How can an antibody grip a mostly helical surface where acidic side chains surround a few exposed hydrophobic ones? This site on a SufE family protein from a Calditrichota bacterium poses that problem, since covering the oily patches also takes water away from nearby charges.

Target sequence: MTIEEKIEEYADTFSFLEGLDKMEYLVDLAKKAPGLPPEERNEANRVTGCASETWVSVRGTPEDVVIQGDSEALIVKGMLYMLSDTVNHHTRDEILALDEQHLLESYGLGGSITNKRMNGFASALLKIKNQLQKL

Starting antibody Fv: VH: DVQLQQSGAELVRPGASVKLSCKASGYTYTNYIFHWVKQTPVHGLEWIGAILLDIGTTAYSQKFKGKATKTADKSSSTAYMELRSLTSEDSAVYYCTIPRNGVRGLAYWGQGTLVTVSS VL: DIVMTQSPKSMSMSVGERVTLSCKASENIGNALSWYQQKPEQSPKLLIYGASNRYTGVPDRFTGSGSATDFTLTLSSVQAEDLADYYCGQYQGRTITFGAGTKLELK

The predicted pose of the binder on its target:
Amino acid sequence: MTIEEKIEEYADTFSFLEGLDKMEYLVDLAKKAPGLPPEERNEANRVTGCASETWVSVRGTPEDVVIQGDSEALIVKGMLYMLSDTVNHHTRDEILALDEQHLLESYGLGGSITNKRMNGFASALLKIKNQLQKL
Amino acid sequence: DVQLQQSGAELVRPGASVKLSCKASGYTYTNYIFHWVKQTPVHGLEWIGAILLDIGTTAYSQKFKGKATKTADKSSSTAYMELRSLTSEDSAVYYCTIPRNGVRGLAYWGQGTLVTVSS
Amino acid sequence: DIVMTQSPKSMSMSVGERVTLSCKASENIGNALSWYQQKPEQSPKLLIYGASNRYTGVPDRFTGSGSATDFTLTLSSVQAEDLADYYCGQYQGRTITFGAGTKLELK
């Protein structure tokens, strides 16, 4: 499944959901997320620009990337899980091509998420991209 | 590919209820949207409604509100539809169907369940 | 509610003829239109989504076109296996509405 196809799957799901059901769904996604072990919740992995404590971790190869995220905020953790489900086992170049400023809109969440959460998510993706450059 | 297996044909009396099932297999989504479609010779295909497997959120065609109730079981990837207060107008083939990821269309269809309401 | 109007109700064709089926929406649905084929005693099959995209395995003689309110399905050269009922459906937001269908018969 391509990254674009996975984004469209989430967009179809969110277009089916109304109001608070979108947030409830993100919380359900967070429950699926394994999170990060405590040793990886460190300053090197910390995302600046998020109101909540948030971390991202990148591993794998340029041909097979694996990201993981964690956050003390369940909505943010859910969004990071969705991102990881979308991009994992794809190439670095495919992930670098994502538009961090508009990705949540592509998922169908543009009108449903506060600007603070949108900016925090964009900051998380930017940090992931910076880590990907070092692979 | 997704396979949709529907429950068997039903012969029921007017005023009764019937509960139809649809099980998805062969591809694991974390979140199916199960649609139900009624077919009669008079009206052709009619959309009844849908249910989101993961959290049970439903949508209904205005025509079928009060007639159909949808539920789902996440652990078995099974959707259910109960039709109540049956009349001869409820005699039909009932399909379950789901969209494919990234395709805005009903890509996977069950084999259909015939419901016959005896007059 | 969005109403989908299909025409003609039925038509008889010879193999090799070009066929055009019409579907009109009561309001602007953009490109949120799909076409389905149903052969006797079979479940419907998706042919076209997004007004013009062929679904997997659909022969290239099937072409979807149109936008907003007026849509067509064209078969460039009808084959015997194309004898079926054809339905359009709008797939916008949470709800779906089907047209009444067009029956395609062989002469």

All structures and binding outcomes here are computer predictions, not measurements. Numbering runs sequentially along each chain. Antibody residues are marked VH or VL, and unmarked residues belong to the target.

What happens with histidine in place of VH Tyr29, arginine in place of VH Asp54 and asparagine in place of VL Arg94? The tyrosine grazes Glu9, and the aspartate lies against Tyr25, paired with Lys32 but close to Asp28. VL Arg94 pairs with Glu18, rests on Phe16 and hydrogen-bonds to its backbone.

Predicted affinity is about unchanged, so the starting design stays. VH Arg54 pairs with Asp28 but approaches Lys32, apparently trading one repulsion for another. VH His29 makes no lasting contact, and VL Asn94 holds Phe16 but loses Glu18.

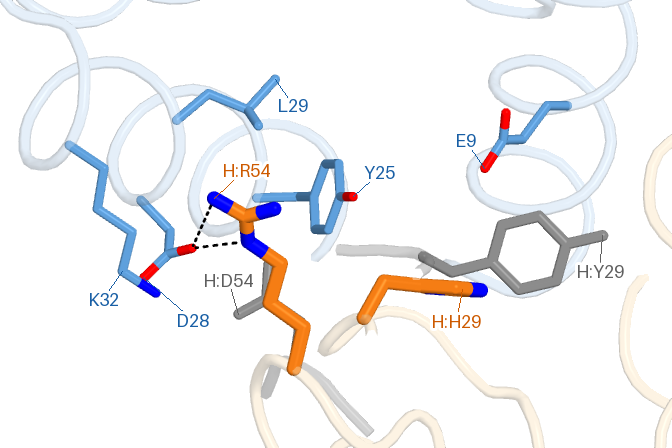
VH Arg54 and VH His29 (orange) replace the old side chains (gray), with target Glu9, Tyr25, Asp28 and Lys32 in blue. Throughout, dashed lines are the polar contacts of just the one model drawn; the text counts only contacts that most of the models share.

How does a mutant fare with serine in place of VH Asn31, histidine in place of VH Asn101 and proline in place of VL Arg94? The asparagines hydrogen-bond to Tyr25 and Glu9 respectively, while the arginine holds Phe16 and Glu18.

It is computed to be strongly unfavorable. No reliable bound structure emerges, leaving the cause open.

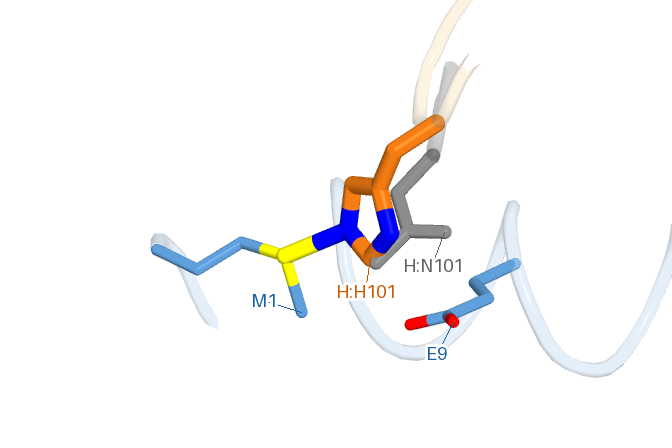
Histidine in place of VH Asn101, with Met1 and Glu9.

What about proline in place of VH Val103 and arginine in place of VH Leu106? Neither original CDR-H3 residue touches the target consistently.

The pair is expected to enhance affinity, and this becomes the best design so far. The proline rests against Glu8, and the arginine forms a salt bridge with Glu9. Positive charge probably suits this acidic helix, and proline may stiffen the loop, though their effects cannot be separated.

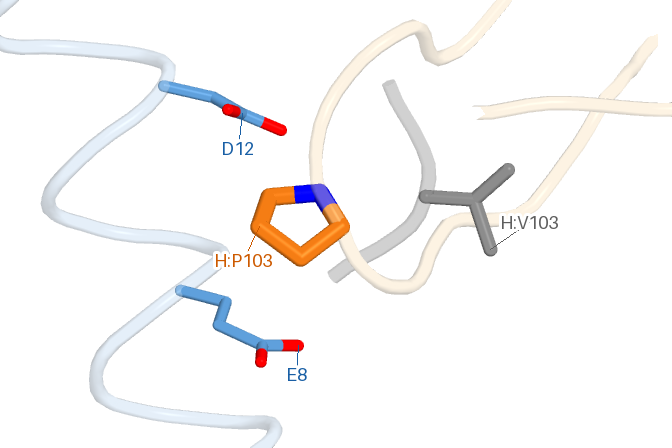
Proline in place of VH Val103 near Glu8 and Asp12, with the old binder overlaid on the new pose.

What follows from phenylalanine in place of VH Ala50, histidine in place of VH Leu52 and asparagine in place of VH Arg100? In CDR-H2, the alanine meets Phe16 and the leucine spans Thr13, Phe16 and Leu17. The arginine pairs with Asp12.

These changes are expected to reduce affinity sharply, and the binding position becomes uncertain. Crowding around Phe16 or the missing charge could be responsible.

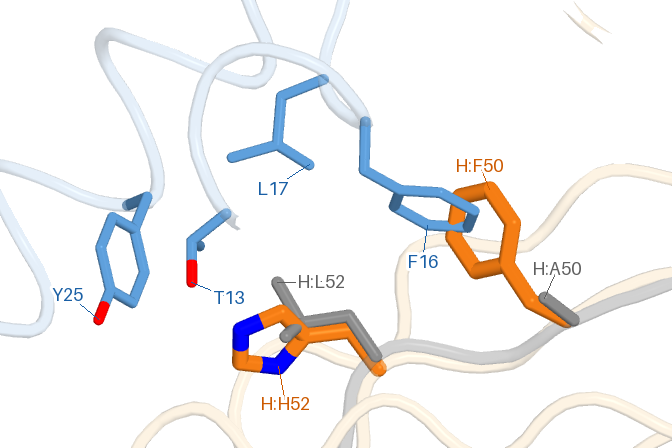
New VH His52 and VH Phe50, overlaid on the earlier pose, with Thr13, Phe16 and Leu17.

And arginine in place of VH Asn101, isoleucine in place of VL Thr95 and leucine in place of VL Ile96? None of these positions keeps a contact in the best design so far.

The combination is computed to be favorable and is carried forward. VH Arg101 hydrogen-bonds to Ser15 and, through backbone, to Asp12, while VH Arg104 gains salt bridges with Glu4 and Glu8. The new VL residues make no stable contacts, so the arginine is the likeliest contributor, although indirect effects remain possible.

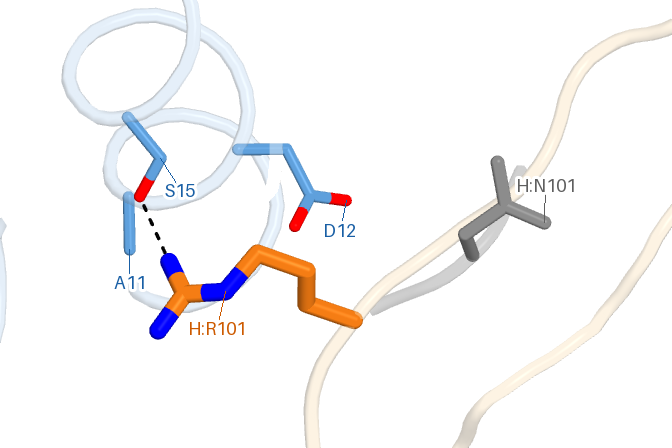
Arginine in place of VH Asn101, with Ala11, Asp12 and Ser15.

What comes of methionine in place of VH Thr57, tyrosine in place of VH Ala59 and alanine in place of VH Arg104? The first two positions touch Phe16, the threonine also meets Leu17, and the arginine pairs with Glu4, Glu5 and Glu8.

Affinity is expected to fall steeply. Methionine and tyrosine both reach Asp21, but the methionine leaves Phe16 and Leu17, and VH Ala104 only brushes Glu8. The gains probably cannot repay the lost packing and charge.

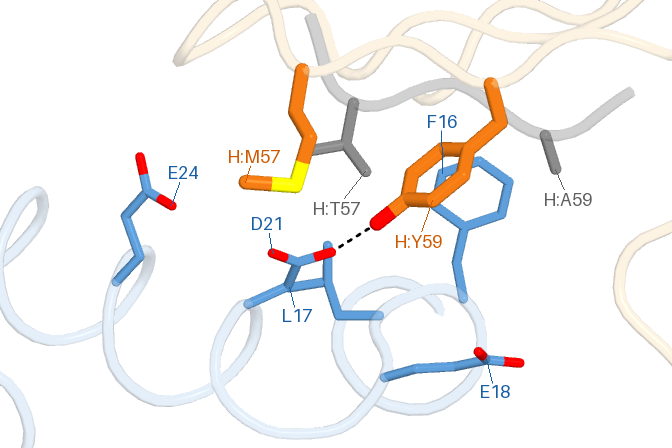
New VH Met57 and VH Tyr59, with Phe16, Leu17 and Asp21.

How about serine in place of VH Asn31, phenylalanine in place of VH Ile33 and valine in place of VH Ile51? The asparagine hydrogen-bonds to Thr13 and Tyr25. VH Ile33 lies against Phe16, which VH Ile51 only skims.

This mutant is computed to be highly unfavorable. Serine keeps only the Tyr25 bond, valine loses touch, and the new ring meets Thr13 and Phe16. VH Leu52 loses Thr13, suggesting that the bulkier ring displaces its neighbor.

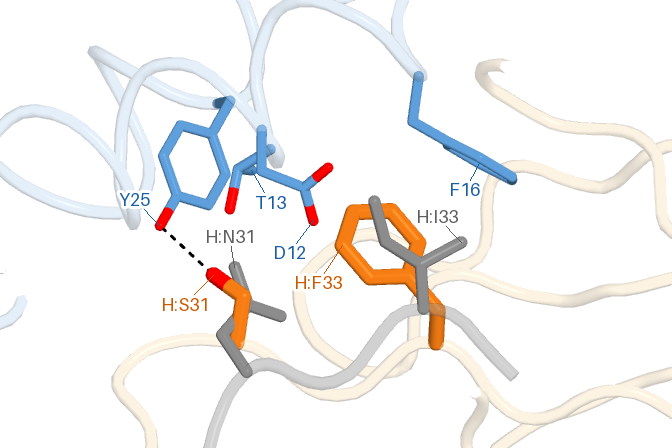
New VH Phe33 and VH Ser31, with Thr13, Phe16 and Tyr25.

What is the effect of threonine in place of VH Ile33, valine in place of VH Ala50 and leucine in place of VL Arg94? All three original residues contact Phe16, and the arginine also pairs with Glu18.

A large reduction in affinity is expected, with no dependable model of the complex. Reshaping three sides of the Phe16 pocket may spoil its fit.

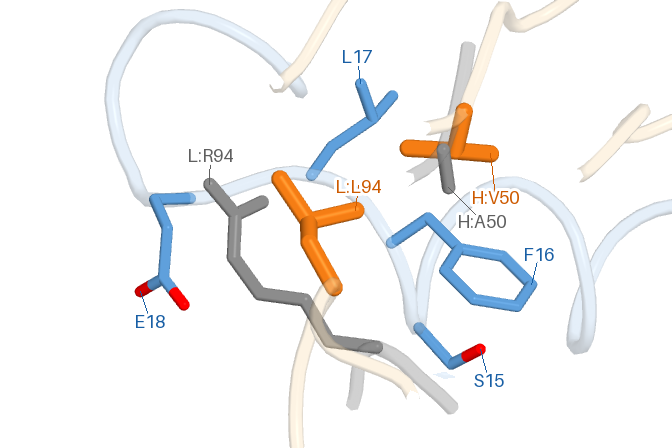
New VL Leu94 and VH Val50, with Phe16 and Glu18.

What about tyrosine in place of VH Leu52 and asparagine in place of both VH Arg100 and VL Gly93? The leucine covers Thr13, Phe16 and Leu17, the arginine pairs with Asp12, and the glycine grazes Ser15 and Phe16.

Together these are computed to be very unfavorable, and the antibody cannot be placed with confidence. An oversized ring and a lost salt bridge are both plausible causes.

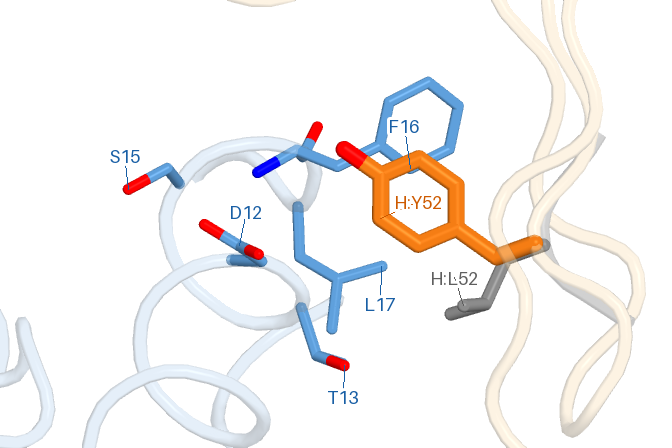
Tyrosine in place of VH Leu52, overlaid on the earlier pose, with Thr13, Phe16 and Leu17.

How does the design respond to isoleucine in place of VH Tyr29, phenylalanine in place of VH Ile33 and asparagine in place of VH Leu52? The tyrosine leans on Met1 and Glu9, while the other two flank Phe16.

The changes are expected to reduce affinity greatly. No trustworthy structure results, but a polar amide may be a poor substitute for leucine on this hydrophobic patch.

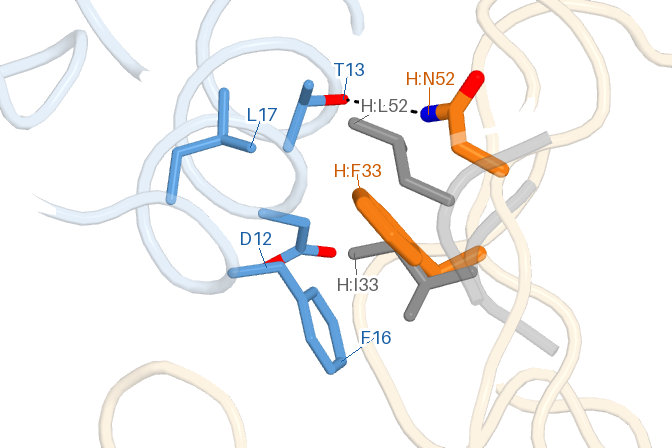
New VH Phe33 and VH Asn52, with Thr13, Phe16 and Leu17.

What happens with leucine in place of VH Ile33, asparagine in place of VH Asp54 and valine in place of VH Arg100? Their present partners are Phe16, Lys32 and Asp12, respectively.

The mutant is computed to be unfavorable. Leucine still meets Phe16 and asparagine settles against Tyr25, but valine makes no lasting contact. Losing the salt bridges to Lys32 and Asp12 may outweigh the relief of repulsion near Asp28.

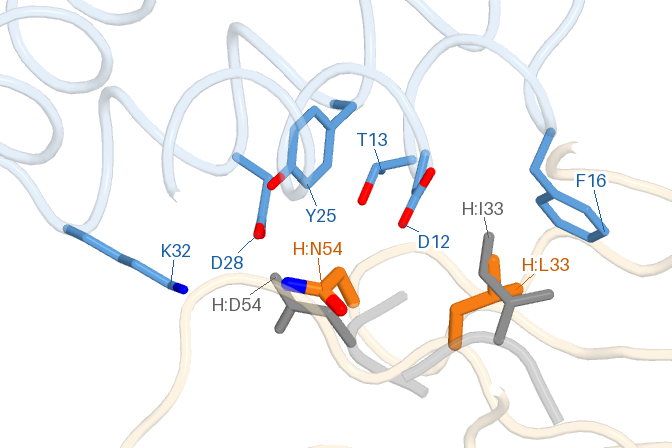
New VH Asn54 and VH Leu33, with Phe16, Tyr25, Asp28 and Lys32.

And asparagine in place of VH Arg100, lysine in place of VH Arg104 and glutamate in place of VL Arg94? The first arginine pairs with Asp12, the second with Glu4, Glu5 and Glu8, and the third with Glu18.

Much lower affinity is expected, and the bound arrangement is unresolved. Making the antibody more negative probably works against it on so acidic a surface.

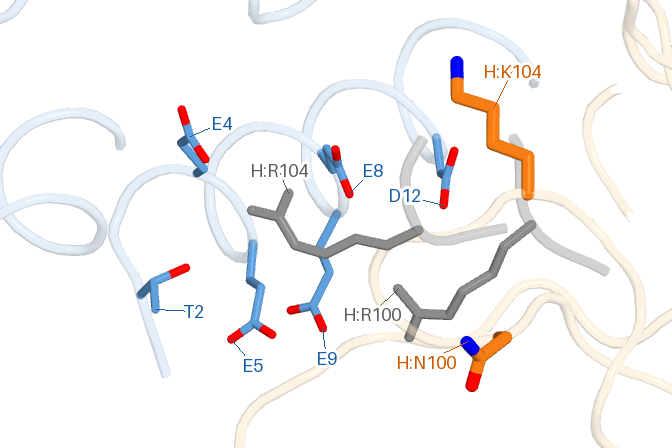
New VH Lys104 and VH Asn100, overlaid on the earlier pose, with Glu4, Glu5, Glu8 and Asp12.

What follows from threonine in place of VH Ile55, alanine in place of VH Thr57 and glycine in place of VH Ala107? VH Ile55 touches Tyr25 and Asp28, VH Thr57 touches Phe16 and Leu17, and VH Ala107 has no regular partner.

These changes are computed to be favorable and are kept. VH Thr55 retains Tyr25, VH Ala57 only brushes Phe16 and Leu17, and the glycine remains unpartnered. In CDR-H1, VH Thr30 and VH Asn31 gain backbone hydrogen bonds to Glu9, and VH Ile33 reaches Asp12. Smaller side chains may let the antibody settle differently, even though VH Arg104 loses its bridges to Glu4 and Glu8.

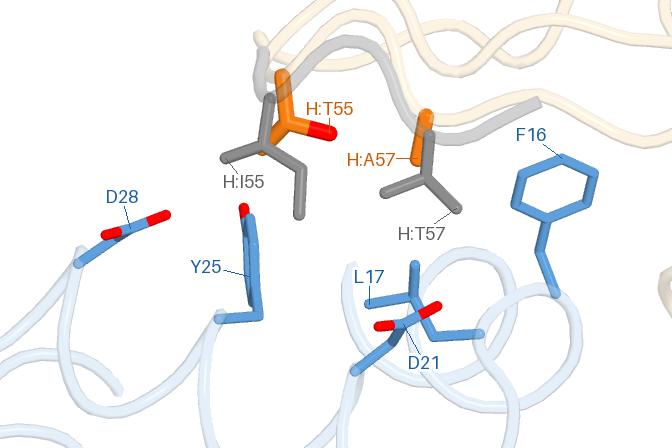
New VH Thr55 and VH Ala57, with Phe16, Leu17, Tyr25 and Asp28.

How about phenylalanine in place of VH Tyr29, arginine in place of VH Leu52 and serine in place of VH Thr58? The tyrosine contacts Met1 and Glu9, the leucine covers Thr13, Phe16 and Leu17, and the threonine skims Phe16.

This set is expected to reduce affinity severely and yields no convincing complex. A long, charged side chain probably fits the leucine's hydrophobic seat poorly.

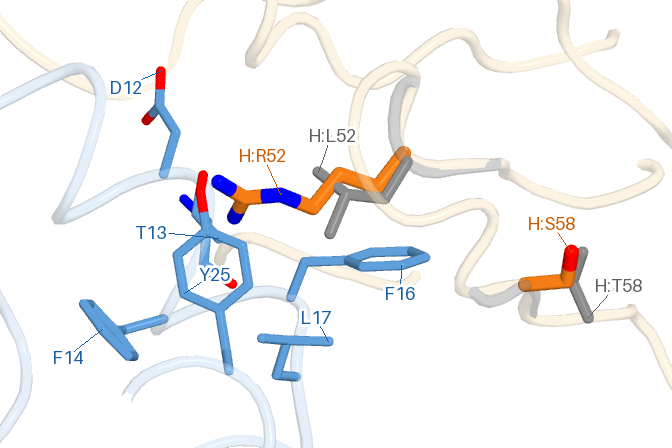
New VH Arg52 and VH Ser58, with Thr13, Phe16 and Leu17.

The best design overall carries VH Thr55, Ala57, Arg101, Pro103, Arg106 and Gly107, plus VL Ile95 and Leu96. Together they are expected to enhance affinity greatly over the start, and the interface is predicted with confidence.

Final sequence: VH: DVQLQQSGAELVRPGASVKLSCKASGYTYTNYIFHWVKQTPVHGLEWIGAILLDTGATAYSQKFKGKATKTADKSSSTAYMELRSLTSEDSAVYYCTIPRRGPRGRGYWGQGTLVTVSS VL: DIVMTQSPKSMSMSVGERVTLSCKASENIGNALSWYQQKPEQSPKLLIYGASNRYTGVPDRFTGSGSATDFTLTLSSVQAEDLADYYCGQYQGRILTFGAGTKLELK

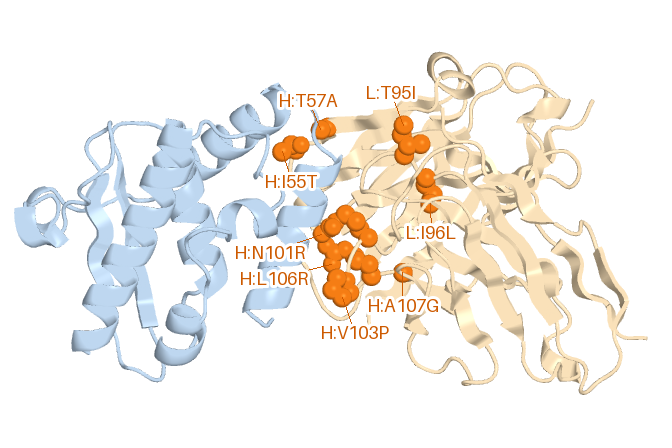
The final complex, with the target pale blue, the antibody pale orange and changed side chains as orange spheres.

The predictions favor a snug nonpolar pocket for Phe16, built from VH Ile33, VH Leu52 and the small VH Ala50 and VH Ala59. VL Arg94 borders it and pairs with Glu18, although asparagine appears tolerable there. They also favor a positive CDR-H3, with VH Arg101 and VH Arg106 finally pairing with Asp12, and VH Pro103 and VH Arg104 lying against Glu8. Polar VH Thr30, VH Asn31 and VH Asp54 secure Glu9, Thr13, Tyr25 and Lys32, while small side chains suit VH positions 55 and 57.

They disfavor adding bulk or polarity to the Phe16 pocket and removing arginines from CDR-H3. Because every mutant combines several changes, these patterns are firmer than the verdict on any single residue.